The target is BamE, an outer membrane protein assembly factor from Pseudomonadota. The site comprises an exposed strand edge, an adjoining hydrophobic patch and a neighboring loop.

Target sequence: MSPRPLAFVAAMCALLAACAGYDGRGLKPGTSTAAEVTASMGEPAMRWREADGSQVLAFPRGPEGAHTFMVRIGADGRLQHIGNVLDERVFARIAAGDTQEKVLRLIGPPTPHWTAYFAARDELVWEWLYCDGGGQLARFDVLFDGTTQRVRSTLSRPDYRGPDGAVPPCGRIPSAP

Starting minibinder, 63 residues: MLTYRTDEDFEAMSREELIERLREVQPEDYDPEEVAAETREDLIRDLKYRTQFSAPGFEFDAA

In silico complex, binder last:
Amino acid sequence: MSPRPLAFVAAMCALLAACAGYDGRGLKPGTSTAAEVTASMGEPAMRWREADGSQVLAFPRGPEGAHTFMVRIGADGRLQHIGNVLDERVFARIAAGDTQEKVLRLIGPPTPHWTAYFAARDELVWEWLYCDGGGQLARFDVLFDGTTQRVRSTLSRPDYRGPDGAVPPCGRIPSAP
Amino acid sequence: MLTYRTDEDFEAMSREELIERLREVQPEDYDPEEVAAETREDLIRDLKYRTQFSAPGFEFDAA
Repeated sequence: MSPRPLAFVAAMCALLAACAGYDGRGLKPGTSTAAEVTASMGEPAMRWREADGSQVLAFPRGPEGAHTFMVRIGADGRLQHIGNVLDERVFARIAAGDTQEKVLRLIGPPTPHWTAYFAARDELVWEWLYCDGGGQLARFDVLFDGTTQRVRSTLSRPDYRGPDGAVPPCGRIPSAP
Repeated sequence: MLTYRTDEDFEAMSREELIERLREVQPEDYDPEEVAAETREDLIRDLKYRTQFSAPGFEFDAA
């Protein structure tokens, strides 16, 4: 048995243990630091640095999960809030004419390999997997004008990937109550 | 305007390399007959869009 296969297996196990911080459970607002957030939840996909010295970090969990967590770190370097943004109340804040940057700031990056471009309509579609209010897997689409890169429209639809085209339920959702 | 971000240089790839890369990402809508009919420019555009957010570490500063 060569050391490379054993070292590779050990490295993969350590990475899986580090990813156990799916929703940041165990982190404490007012106490936990930015370093503890990244140690628990991994490297953020996106970071916004605000003028007041605070920052927002995006932790998408798709397509394996149905959540994107946004984490706010105060200017003092302390955790202020963790919350899922893939929520129909948040989606309703996206309107025609919105920029791509606004969409990313509200709900984080789309599912990377699900993005599609339709040349006949000059239309770019970003898609997220989320849990709807009924506990069912659903998809949220944002359709952009391919030239102006502004939102044309949005839609939600069931995730018809279950057996015989059924909509699968969301699994148990790890959450902070 | 959002800046495209990937380490890959799709413009330097052959058509065969582009098709293999698209197969590796395996988009939900992958169809080998449709992919075989796409132009090189279409394959590059498709891959750029599908991989735009694959790497972490996007950073945005306040204006």

All structures and effects here are computed, and none has been confirmed by experiment. Replacements are always in the binder, and each variant is compared with the baseline, the best design up to that point.

## Variant 1

V25->A shortens a first-helix residue resting against target H113, and Q52->P replaces a loop residue that grazes target W126. The variant underperforms in silico by a wide margin. It has no reliable docked arrangement, so contacts cannot separate the effect of the smaller side chain from that of proline's backbone constraint.

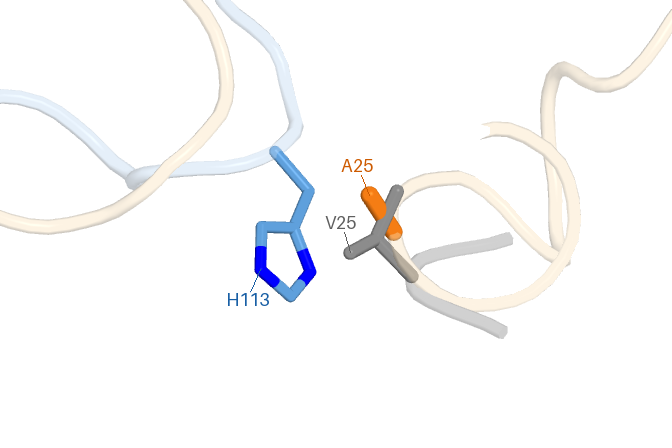
V25->A near target H113, overlaid on the earlier pose, with the old side chain gray, the new one orange and target residues blue. Only one of the repeated predictions is pictured each time, with dashes for its possible hydrogen bonds; the text counts only contacts that most of the models share.

## Variant 2

V25->L enlarges the same neighbor of target H113. F58->W alters a strand residue that lies against target M46 and pairs its backbone with A45 and R47. Predicted binding is stronger, and this becomes the baseline. Both positions keep their partners, while binder D61 gains a salt bridge to target R49 and binder P56 leaves E43. Larger hydrophobic side chains may cover these surfaces better, though neither replacement is tested alone.

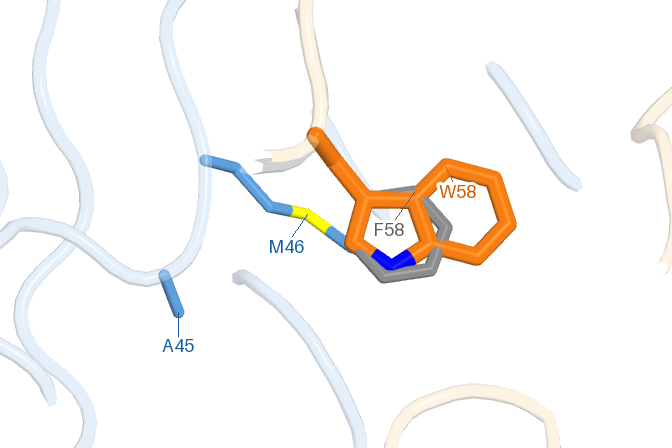
F58->W beside target A45 and M46.

## Variant 3

M1->R changes the terminal residue touching target Q149, and G57->W replaces a loop glycine whose backbone bonds to target A45. The pair is expected to hurt severely. The model cannot place the binder with confidence. Tryptophan may fit poorly at the entry to the strand, but the new charge could also contribute.

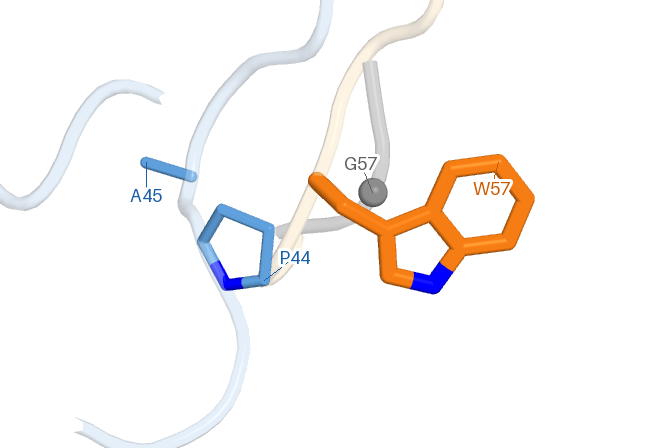
G57->W near target P44 and A45.

## Variant 4

E59->L removes a strand residue's salt bridges to target R47 and R49. A62->I enlarges a loop residue that sits against target E50 and A51 and bonds to the R49 backbone. Predicted binding is much weaker. No dependable pose emerges, leaving crowding by isoleucine and the lost charge as possible causes.

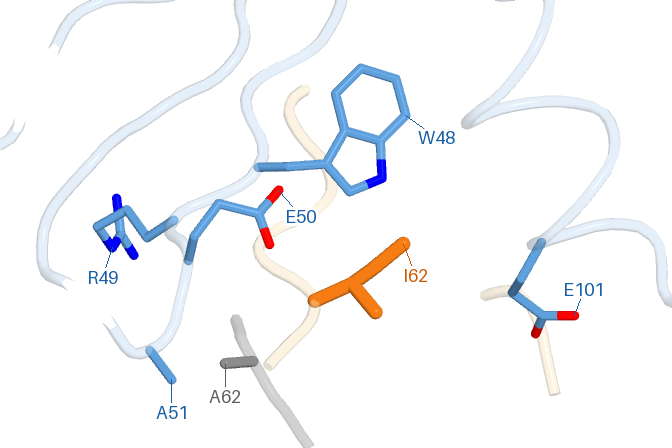
A62->I overlaid on the earlier pose, near target R49, E50 and A51.

## Variant 5

L25->R puts a charge into the contact with target H113. R50->Y replaces a third-helix residue that hydrogen-bonds to the backbone of target H113 and T115. This combination underperforms in silico. Both new side chains only brush the loop, and the salt bridges from binder E28 and D61 disappear. A looser hold on the loop is a plausible cause.

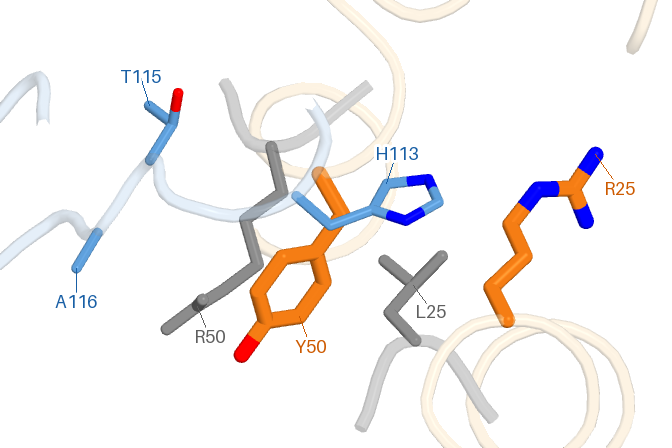
R50->Y and L25->R near target H113, T115 and A116.

## Variant 6

E28->Q neutralizes a loop residue that forms a salt bridge with target R139 but lies near the like-charged E127. F60->M changes a strand residue that covers target M46 and W48 and pairs with the R47 and R49 backbone. Predicted binding weakens. Q28 hydrogen-bonds to both charged neighbors and touches target W114, but binder M60 and A62 both lose their backbone bonds to R49. The end of the strand pairing appears to fray, perhaps for want of the aromatic ring.

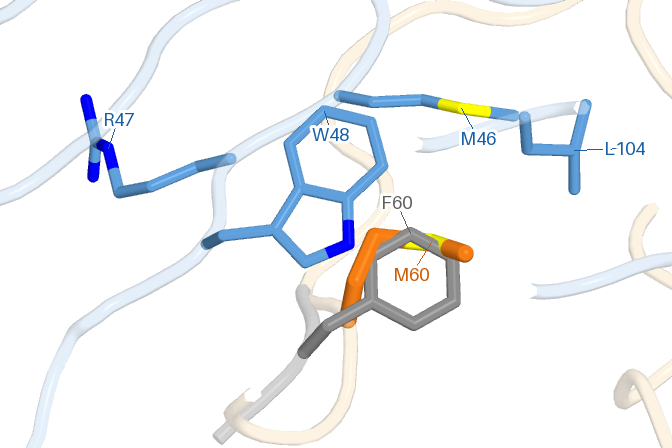
F60->M among target M46, R47, W48 and L104.

## Variant 7

Q52->L alone replaces the glutamine that skims target W126. It is expected to hurt. Leucine finds no lasting partner, and binder R50 loses its bond to target H113 as the backbone of binder Y49 and R50 engages T115. The effect may therefore be indirect, through a shift of the third helix.

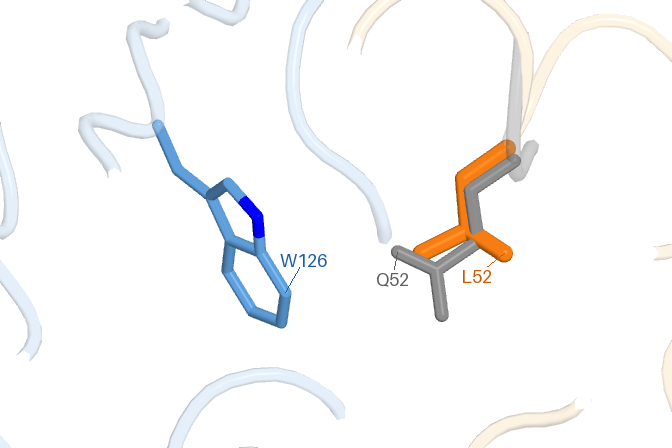
Q52->L near target W126.

## Variant 8

L2->I reshapes a residue nestled among target Q100, E101, L104 and W126. Y49->W enlarges a third-helix ring lying on target Y117 and L124. The variant underperforms the baseline in silico. I2 no longer reaches W126, while W49 adds a contact with Q149. The bonds from binder R50 to target H113 and binder D61 to target R49 are lost, possibly because the larger ring displaces the helix.

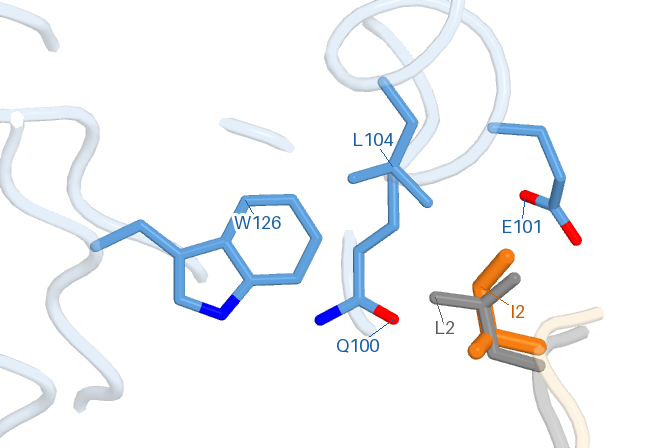
L2->I among target Q100, E101, L104 and W126.

## Variant 9

R50->K keeps the positive charge on the residue that bonds to the backbone of target H113 and T115. It outperforms the baseline in silico and is carried forward. Lysine retains those bonds, settles against H113 and adds a backbone-to-backbone bond with it, while binder E28 no longer sits close to target E127. The slimmer side chain probably lets the helix approach the loop more closely.

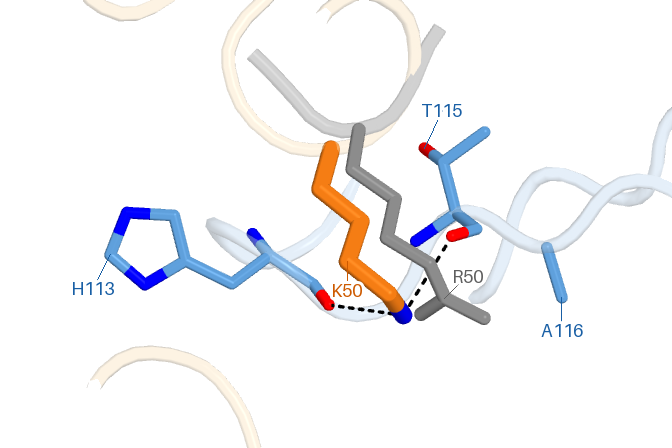
R50->K beside target H113, T115 and A116.

## Variant 10

R45->V shortens a third-helix residue resting on target Y117, and F60->Y adds a hydroxyl to the ring covering target M46 and W48. Predicted binding falls sharply. V45 loses touch with the target and binder K50 loses its bonds to H113, whereas Y60 keeps the phenylalanine's contacts. Lost support for the helix could explain this, but a cost from the hydroxyl is not excluded.

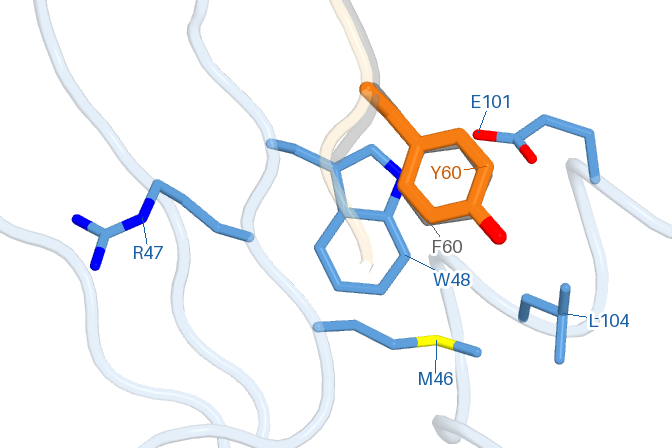
F60->Y among target M46, R47, W48, E101 and L104.

## Variant 11

S54->F enlarges a loop residue in light contact with target H113, and F60->Y again modifies the ring over target M46 and W48. The variant is expected to hurt greatly. Its placement is too uncertain to yield contacts. Both tyrosine variants fare poorly, which casts suspicion on the hydroxyl without isolating it.

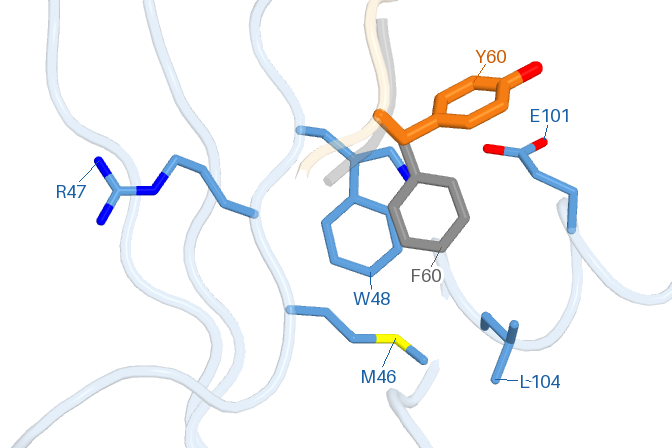
F60->Y near target M46, W48 and L104.

## Variant 12

F53->A removes a loop residue's ring from among target M46, L104, P109, P110 and W126. Predicted binding is far weaker. This single replacement leaves the model without a credible pose, suggesting that the ring anchors the binder in the hydrophobic patch.

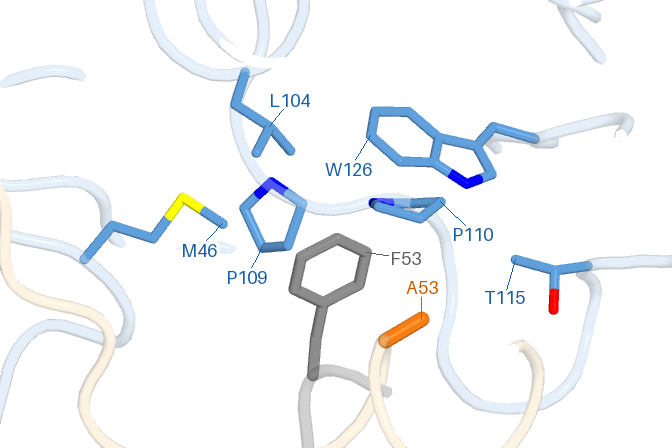
F53->A among target M46, L104, P109, P110 and W126.

## Variant 13

L2->I returns at the contact with target Q100, E101, L104 and W126, together with E59->L at the salt bridge to target R49. Predicted binding is essentially unchanged, and the baseline stays. I2 again misses W126, and L59 lies along target R47 and R49, where nonpolar contact may offset the lost charge. This tolerance points toward A62->I in variant 4 and Y49->W in variant 8, although the baseline has since changed.

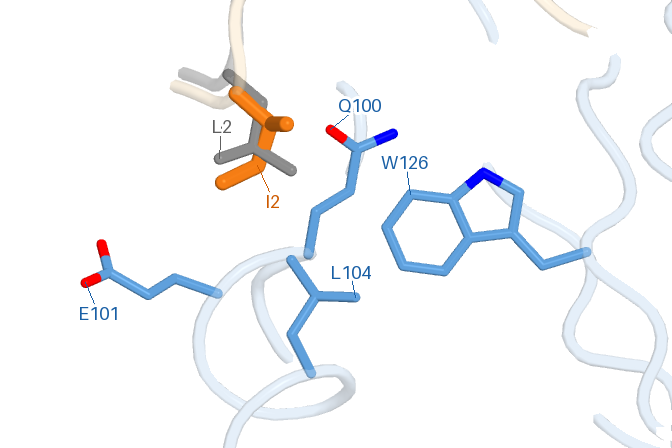
L2->I near target Q100, E101, L104 and W126.

## Variant 14

F60->K alone substitutes a charged chain for the ring on target M46 and W48. It underperforms markedly in silico. Lysine keeps the backbone pairing and touches W48 and E101, but leaves M46, and binder K50 loses a bond to target H113. Strand pairing evidently needs the support of hydrophobic cover here.

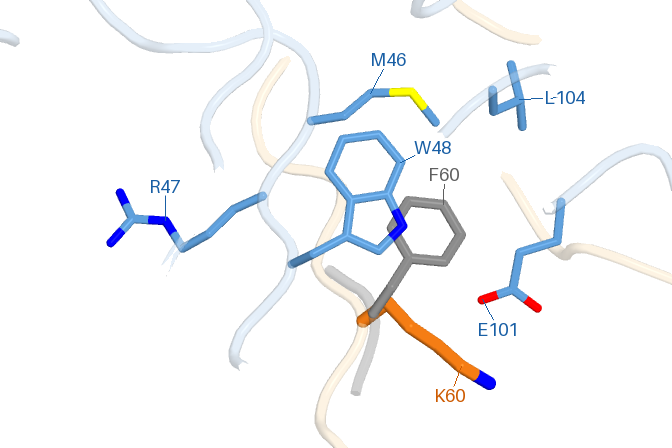
F60->K near target M46, W48 and E101.

## Variant 15

L2->E places an acid against target Q100, E101, L104 and W126, and E59->M removes the salt bridge to target R49. Predicted binding is much weaker. E2 disengages and binder M1 leaves target Q149, while M59 lies along R47 and R49 as leucine did. The likelier cause is E2, which suits neither the hydrophobic patch nor the charge of E101.

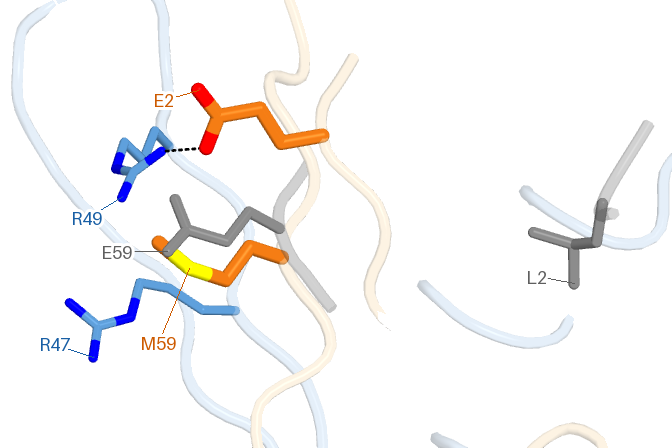
L2->E and E59->M, with target R47 and R49 shown and the old binder overlaid on the new pose.

## Variant 16

K50->L removes the amine that bonds to the backbone of target H113 and T115. D61->K reverses the charge of a strand residue at the fringe of target R49. Together they are expected to hurt substantially. L50 touches H113 but makes no hydrogen bonds, and K61 remains marginal; a new bond from binder S54 to H113 does not compensate. Losing the donor is a likely cause, perhaps compounded by repulsion from R49.

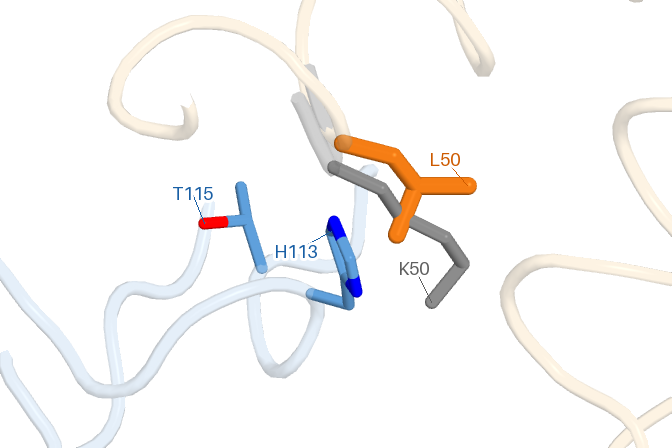
K50->L beside target H113 and T115.

## Variant 17

Q26->N shortens a loop residue with no persistent target contact, and S54->N changes the serine that grazes target H113. The variant outperforms in silico and becomes the baseline. N26 hydrogen-bonds to the H113 backbone and N54 also bonds to H113, although binder K50 gives up its backbone-to-backbone bond. The compact amides appear to suit this loop, with their separate contributions unresolved.

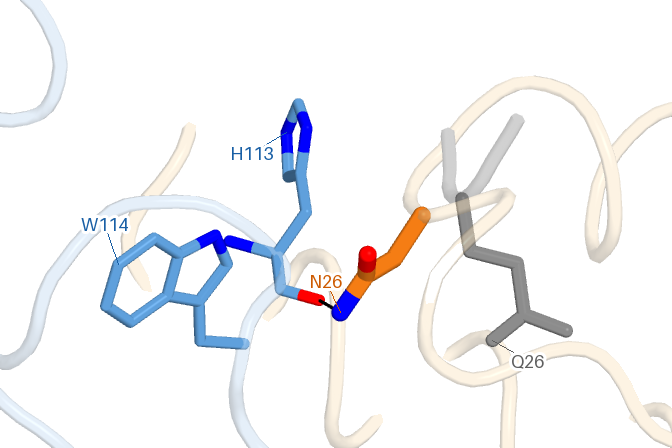
Q26->N beside target H113 and W114.

## Final design and target preferences

Variant 17 is the best design overall, carrying V25->L, Q26->N, R50->K, S54->N and F58->W. Its interface is confidently modelled, and its predicted binding is far stronger than that of the start.

Final sequence: MLTYRTDEDFEAMSREELIERLRELNPEDYDPEEVAAETREDLIRDLKYKTQFNAPGWEFDAA

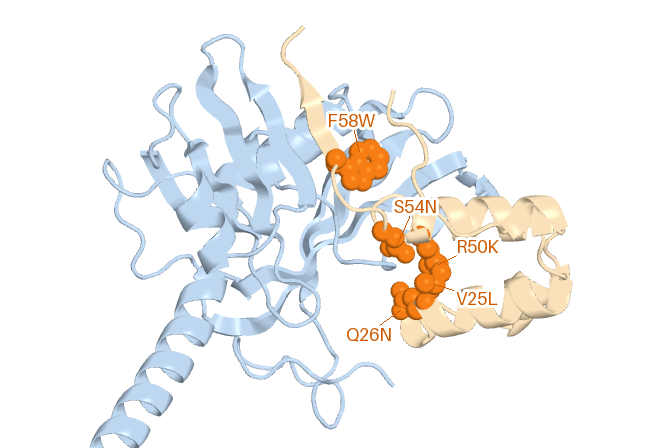
The final complex, with the target pale blue, the binder pale orange and side chains that differ from the start as orange spheres.

The predictions favor a binder strand paired with target A45, R47 and R49, with W58 and F60 covering target M46 and F60 also covering W48. Binder F53 should fill the adjoining hydrophobic patch, flanked by leucine or isoleucine at position 2. At the target's H113 loop, they favor a lysine donor at binder position 50, leucine at 25 and asparagines at 26 and 54. Binder R45 and Y49 rest on target Y117 and E28 pairs with target R139, while position 59 tolerates glutamate or leucine.

The clearest things to avoid are alanine at binder position 53, lysine at 60 and leucine at 52. Paired replacements also argue, less directly, against an acid at 2, any other tested substitute for F60, loss of the charged donor at 50, and extra bulk at 49, 57 or 62.